# Editing an antibody Fv against a molybdopterin synthase subunit

The target is the molybdopterin synthase sulfur carrier subunit from Actinomycetes: MQVIRVHYWAAARSAAGVAEEDVDVPGPVTLADLRADLVRRHPESDRLADVIKVCSVVIGDRPVSSSDPGSVLVEPGDTVEFLPPFAGG

The starting binder is an antibody Fv: VH: QVQLVQSGAEVKKPGASVKVSCKGSGYTFTDYYMHWVRQAPGQRLEWIGEIEPEKGATKYNQKFKGRVTLTVDISASTAYMELSSLRSEDTAVYYCARMPRFGINKLDIWGQGTLVTVSS VL: DVVMTQSPLSLPVTPGEPASISCRSSQSIDWLDDFDFLNWYLQKPGQSPQLLIYGISNRASGVPDRFSGSGSGTDFTLKISRVEAEDVGVYYCMQVGIKTSTFGQGTKVEIK

Predicted structure:
Amino acid sequence: MQVIRVHYWAAARSAAGVAEEDVDVPGPVTLADLRADLVRRHPESDRLADVIKVCSVVIGDRPVSSSDPGSVLVEPGDTVEFLPPFAGG
Amino acid sequence: QVQLVQSGAEVKKPGASVKVSCKGSGYTFTDYYMHWVRQAPGQRLEWIGEIEPEKGATKYNQKFKGRVTLTVDISASTAYMELSSLRSEDTAVYYCARMPRFGINKLDIWGQGTLVTVSS
Amino acid sequence: DVVMTQSPLSLPVTPGEPASISCRSSQSIDWLDDFDFLNWYLQKPGQSPQLLIYGISNRASGVPDRFSGSGSGTDFTLKISRVEAEDVGVYYCMQVGIKTSTFGQGTKVEIK
Repeated sequence: MQVIRVHYWAAARSAAGVAEEDVDVPGPVTLADLRADLVRRHPESDRLADVIKVCSVVIGDRPVSSSDPGSVLVEPGDTVEFLPPFAGG
Repeated sequence: QVQLVQSGAEVKKPGASVKVSCKGSGYTFTDYYMHWVRQAPGQRLEWIGEIEPEKGATKYNQKFKGRVTLTVDISASTAYMELSSLRSEDTAVYYCARMPRFGINKLDIWGQGTLVTVSS
Repeated sequence: DVVMTQSPLSLPVTPGEPASISCRSSQSIDWLDDFDFLNWYLQKPGQSPQLLIYGISNRASGVPDRFSGSGSGTDFTLKISRVEAEDVGVYYCMQVGIKTSTFGQGTKVEIK
């Protein structure tokens, strides 16, 4: 069983309804596929799809610099952090 | 070899319920969503809903408004669709189909179909 | 909910000639940014549906190269460059969405 750990912060935590979750994966997955799976597994959330699209992402201790989540791989054992921008005026 | 094998045909009276099973084999059951689709005689394919098997998260076509329940038994690699308060309009072939959780979403393997006949 | 509209609904063809099937969605399919979630299925008489094209333009395993898919946004097309007798059946487009999934009405392809 291969696992990616997901942490949600601030508005992403509120939208997901949990601070963290583990996701069983068959092997390396793209960040795009991971985001889609996370949204799909929270069907009661009206906001997670919109919030997660604007989150900054950190994998392990490295911020993701690519604007294309389809080009970013997440490996089993990684922790993925979703950090939304501050809401503000 | 990857297969989805569904339970046999059912004949039901209006007002009853039916529960159709779909057993997956040859793959890791929790790596795939399970979709349910029906087709009344001479009609189009109609999406019923999907279930994510690890967490049990479900989505339903609103047309079925609380009459459908999707569940899984992971240890048996089996998905279930229960449809209640049956009407004659529910006479159809019911299919299960799997979809990868990761990668391009597609219903790549389908069950053989289960005919449910609702008649008085 | 996304509505998928196919045209034509009935398509009689002569073997060896091309065929084209249109599928239009009521909302842009790429609104989630990450995937094209438009697939095509063929249901031959008396059979379960089978995957033909996925992600707009990718042929499923074993699908001949006479089948091609294209499109973007709300407008999608399946083409058969030369129809063969084994291609008869009902073709469905399907939008696979994060909230809901929807089939088109189907296009019945038959030999005239």

Binder residues are marked HC (heavy chain) or LC (light chain), and unmarked residues belong to the target. Numbering runs sequentially along each chain and follows no antibody scheme.

The site centers on a target helix running from A32 to R41, flanked by D24, V25, P26 and V29 just before it and by P43 and K53 further along. In the starting model, HC F102 in CDR-H3 lies across V25, P26, V29, D33 and D37. HC R101 forms a salt bridge with D37, and HC Y33 hydrogen-bonds to the same aspartate. From CDR-H2, HC E50 and HC E54 pair with R40 and R41, while CDR-L1 reaches the start of the helix and K53.

All structures here are computed, and every effect on binding reflects how a structure prediction model judges the interface, with nothing measured. Each step edits the best design so far, called the reference, and is compared with it.

Step 1. LC L32I, in CDR-L1, is predicted to be neutral. The leucine rests against K53, whereas the isoleucine, which branches closer to the backbone, finds no lasting partner. The backbone hydrogen bond from LC W31 to K53 also goes, suggesting that this edge of the interface tolerates some loosening. The reference keeps its leucine.

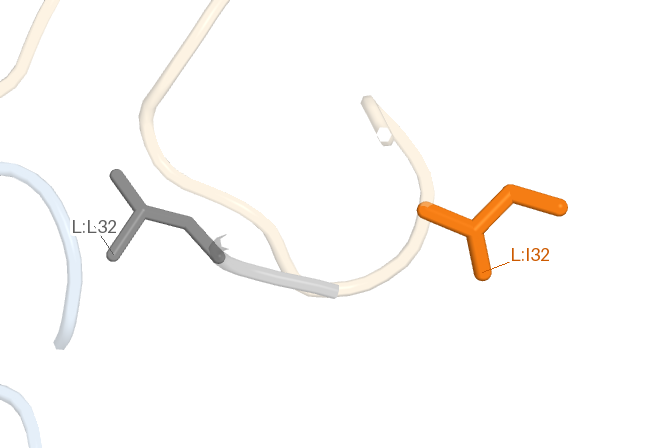
LC L32I, with the old binder overlaid on the new pose, the old side chain gray and the new one orange; target residues, blue in close-ups, are too distant to appear here. Only one of the repeated predictions is pictured each time, with dashes for its possible hydrogen bonds; the description keeps to bonds found in a majority of the models.

Step 2. HC M99V and HC F102Y, both in CDR-H3, come out far behind in the prediction and are dropped. The methionine lies against R40 and the phenylalanine covers the patch around V25, but the edited Fv cannot be placed reliably on the target. A shorter side chain at HC 99 or an added hydroxyl at HC 102 could each disturb the fit, and the pair does not separate them.

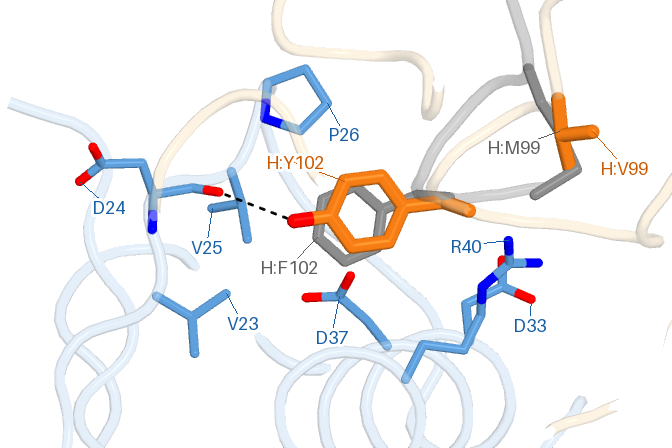
HC M99V and HC F102Y, with target residues including V25, P26, D33, D37 and R40.

Step 3. With HC N105Q in CDR-H3, predicted affinity stays about the same. The asparagine only grazes R40, and the longer glutamine reaches it with a hydrogen bond, while LC F35 loses touch with A32. A new hydrogen bond may bring little when it replaces bonds to water. The edit is not kept.

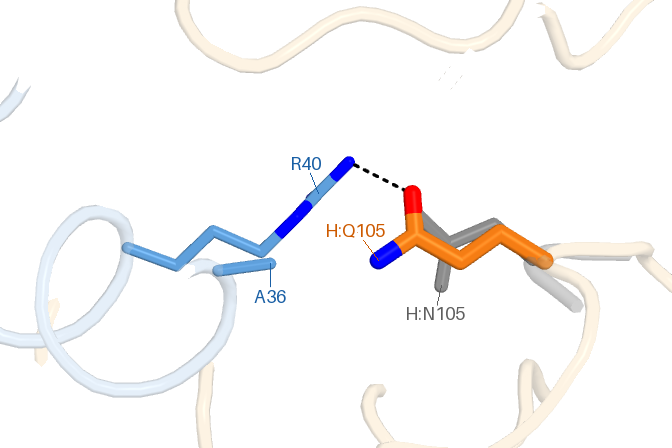
HC N105Q beside target A36 and R40.

Step 4. HC Y33Q in CDR-H1 and LC G97E in CDR-L3 are together predicted to impair binding. The glutamine gives up the tyrosine's hydrogen bond to D37 and most of its contact with R40, and the glutamate lacks the glycine's backbone hydrogen bond to R40. The salt bridge from HC E50 to R40 breaks too. New hydrogen bonds from HC R101 and HC N105 apparently cannot offset the disruption around R40, and the reference stands.

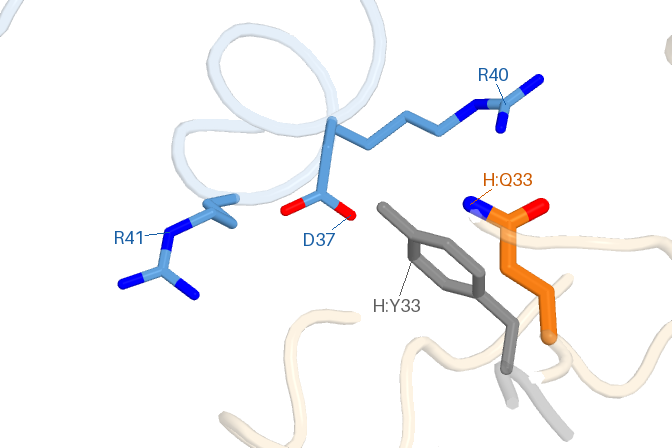
HC Y33Q with target D37, R40 and R41.

Step 5. HC K55F in CDR-H2, combined with HC M99L, is predicted to be strongly deleterious. In the reference these positions touch R41 and R40, respectively. The variant has no dependable pose, so there are no new contacts to explain the loss or assign it to either edit. Both are discarded.

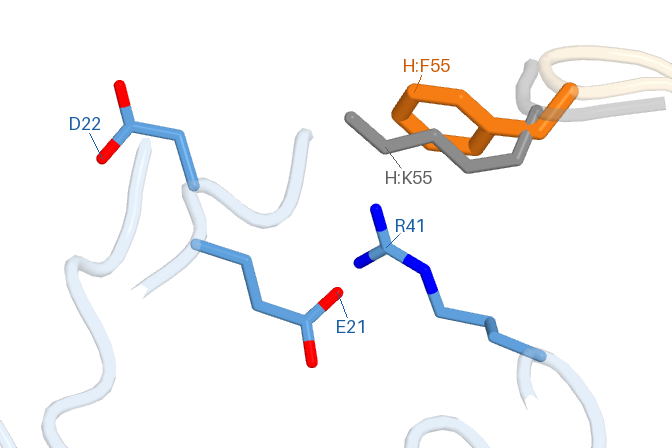
HC K55F near target E21, D22 and R41.

Step 6. After HC R101P and LC D34L, predicted affinity decreases sharply. The edits remove the charges behind the salt bridges to D37 and R35, and proline may also constrain the CDR-H3 backbone. The model settles on no trustworthy arrangement, which leaves these explanations tentative. The reference is unchanged.

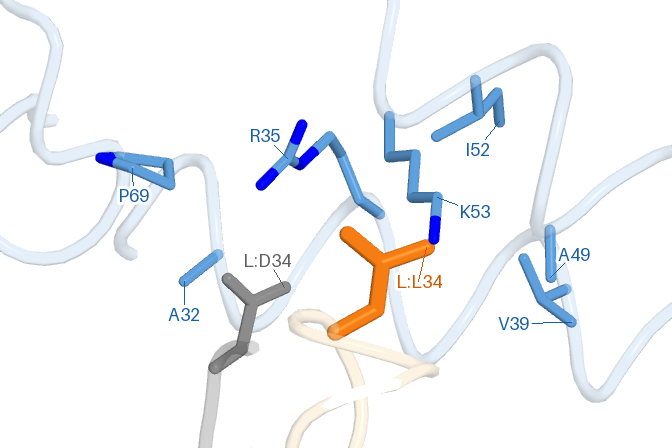
LC D34L among target residues including A32, R35, V39 and K53.

Step 7. HC K55E makes the modelled interaction weaker. Locally the chemistry looks attractive, since a lysine beside the positive R41 becomes a glutamate that forms a salt bridge with it. Across the interface, however, LC W31 loses its hydrogen bond to K53 and LC D34 lets go of A32 and R35. The new pairing may shift the whole Fv unfavorably, and the lysine stays.

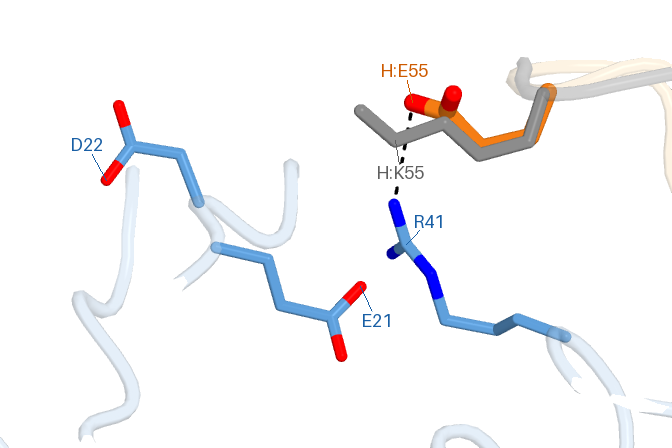
HC K55E near target E21, D22 and R41.

Step 8. HC D31N in CDR-H1 and LC F35Y in CDR-L1 come out ahead in the prediction and become part of the reference. The asparagine touches P26 just as the aspartate does, and the tyrosine keeps A36 while giving up A32 and D33. LC I98 gains contact with R40, and LC D34 loses its salt bridge to R35. Removing a negative charge near the acidic D24 might help, but the contacts offer no clear explanation and neither edit can take the credit alone.

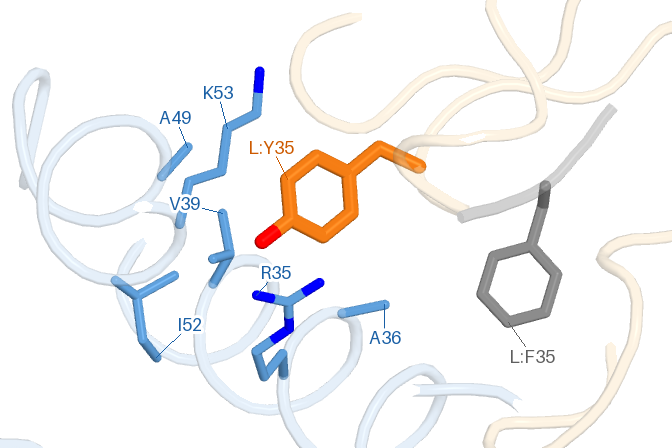
LC F35Y, with the old binder overlaid on the new pose, among target residues including R35, A36, V39 and K53.

Step 9. LC D33L, together with the reversion LC Y35F, is predicted to be deleterious. The leucine settles against R35, A36 and K53, where the aspartate makes only glancing contact, but the restored phenylalanine loses A36. More contact at one position evidently does not ensure a better loop overall. Neither edit is carried forward.

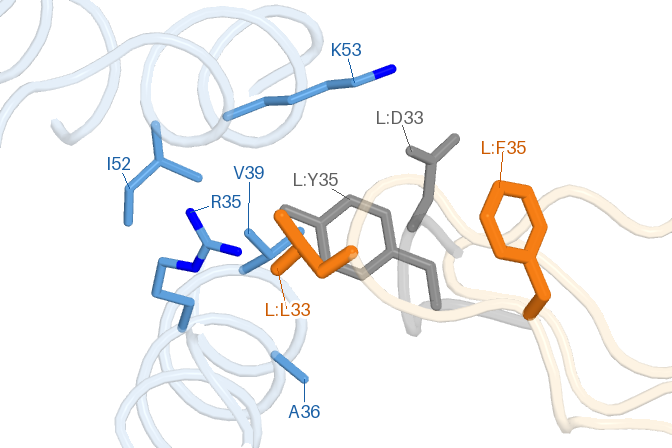
LC D33L and LC Y35F, with the old binder overlaid on the new pose, beside target R35, A36, V39, I52 and K53.

Step 10. With HC F102N, the modelled interaction gets much weaker. The phenyl ring spans the surface from V25 and P26 to D37, while the small, polar asparagine merely brushes V29 and D33. HC Y33 also slips off R40. This lone edit suggests that covering the largely nonpolar patch anchors the interface, and the phenylalanine is retained.

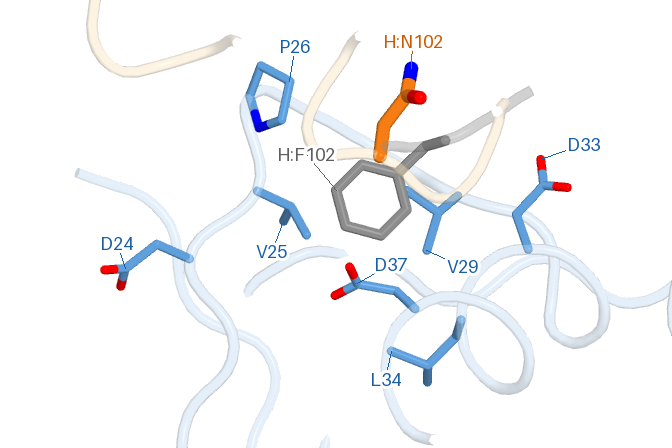
HC F102N with target residues including V25, P26, V29, D33 and D37.

Step 11. HC E54Y and LC G97S are predicted to impair binding severely. The tyrosine still lies against D24, but lacks the glutamate's salt bridge to R41 and its hydrogen bond to the D24 backbone. The serine, like the glutamate in step 4, forfeits the glycine's backbone bond to R40. A looser hold on both arginines is a plausible cause, and the pair is set aside.

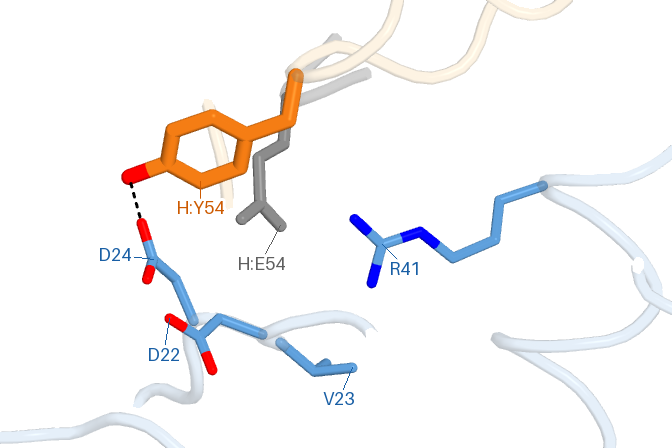
HC E54Y with target D22, V23, D24 and R41.

Step 12. With HC N31Y and LC D33S, predicted affinity increases, and this design becomes the reference. The tyrosine keeps P26, extends over V25 and hydrogen-bonds to the V25 backbone. The serine makes no persistent contact, replacing an aspartate that only skims R35 and K53. The tyrosine's added reach is the more visible explanation, although the two edits are not tested separately.

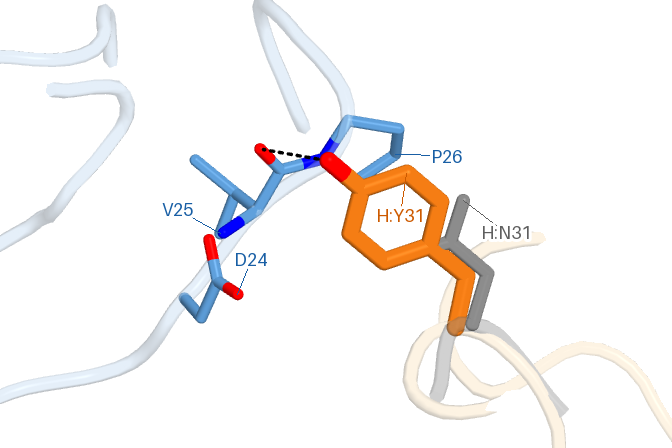
HC N31Y beside target D24, V25 and P26.

Step 13. HC Y31L and HC R101S fall far behind in the prediction. The leucine holds P26 but not V25, and the short, uncharged serine cannot replace the salt bridge to D37. HC Y33, HC E52 and HC E54 lose interactions with R40, R41 and D24, respectively, so the damage seems to spread beyond the edited positions. The reference stays as it is.

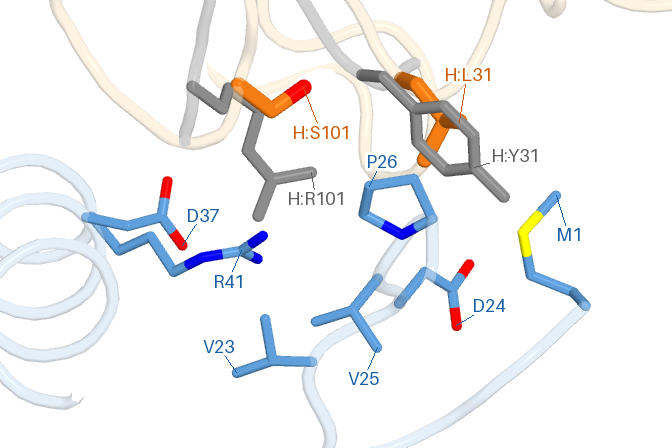
HC Y31L and HC R101S with target residues including V25, P26, D37 and R41.

Step 14. HC R101W with LC D34E is predicted to be highly deleterious and is not adopted. The glutamate gains a salt bridge to R35 and contact with A32, while the tryptophan leans on D24 and abandons the pairing with D37. Every replacement of HC R101 so far accompanies a large drop, which points to that salt bridge, though each comes with a second edit.

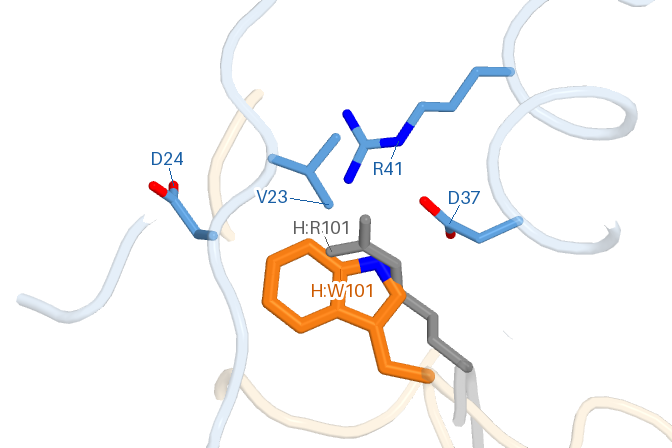
HC R101W with target V23, D24, D37 and R41.

Step 15. HC F102H greatly weakens the modelled interaction. Histidine keeps V25, V29 and D37 and even adds a hydrogen bond to D37, but it loses P26 and D33. The salt bridge from HC E52 to R41 also disappears. As in step 10, a smaller, more polar side chain seems to suit this patch poorly, so phenylalanine remains.

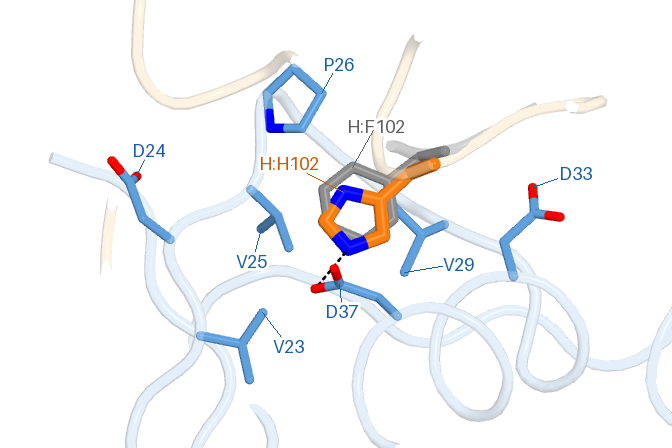
HC F102H with target residues including V25, P26, V29, D33 and D37.

Step 16. HC T58A, in CDR-H2, is predicted to be beneficial and joins the reference. Threonine and alanine both have only marginal contact with P43. Nearby, HC E52 gains contact with R41 and HC K59 loses P43. The smaller residue may let the loop settle differently, but its own contacts do not explain the gain.

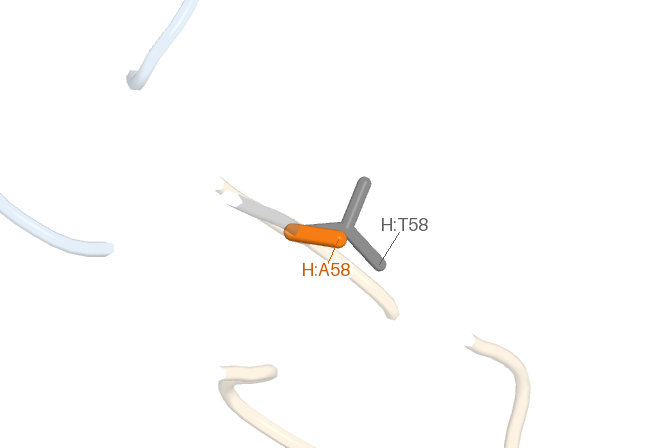
HC T58A, with no target residue near enough to be drawn.

Step 17. HC Y31I comes out about level in the prediction, so the tyrosine stays. Isoleucine loses the hydrogen bond to the V25 backbone but lies against D24, V25 and P26, and HC T30 gains a hydrogen bond to D24. The tyrosine's bond therefore appears replaceable when this stretch stays covered.

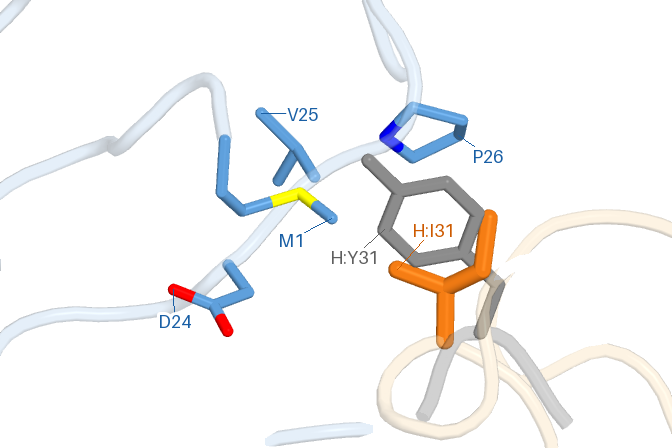
HC Y31I with target M1, D24, V25 and P26.

The best design overall is the one from step 16: VH: QVQLVQSGAEVKKPGASVKVSCKGSGYTFTYYYMHWVRQAPGQRLEWIGEIEPEKGAAKYNQKFKGRVTLTVDISASTAYMELSSLRSEDTAVYYCARMPRFGINKLDIWGQGTLVTVSS VL: DVVMTQSPLSLPVTPGEPASISCRSSQSIDWLSDYDFLNWYLQKPGQSPQLLIYGISNRASGVPDRFSGSGSGTDFTLKISRVEAEDVGVYYCMQVGIKTSTFGQGTKVEIK

It differs from the start by HC D31Y, HC T58A, LC D33S and LC F35Y. It comes out far ahead of the starting Fv in the prediction, and its interface is modelled with confidence.

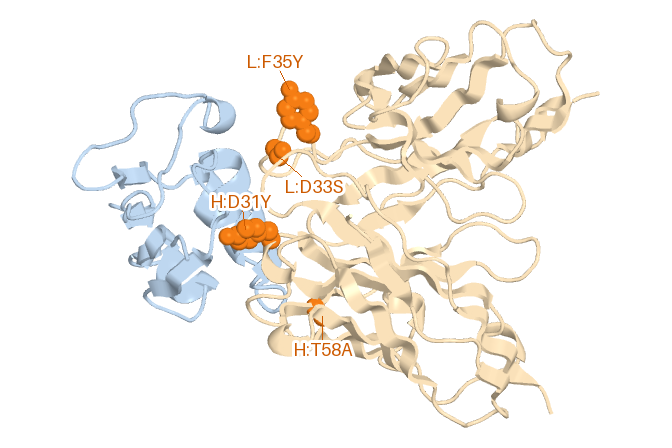
The final complex, with the target pale blue, the binder pale orange and the side chains that differ from the start as orange spheres.

For this target, the predictions favor a nonpolar aromatic ring at HC 102 over V25, P26 and V29, with HC R101 and HC Y33 engaging D37. They favor acidic partners for R40 and R41 at HC 50 and HC 54, and a glycine at LC 97 whose backbone bonds to R40. Of these, only HC F102 is tested by lone edits, so the others rest on paired edits or contacts. At HC 31, tyrosine and isoleucine cover V25 and P26 with similar results, and alanine is preferred to threonine at HC 58. The predictions argue against polar replacements at HC 102, glutamate at HC 55, and giving up the network around D37, R40 and R41 for an extra contact elsewhere.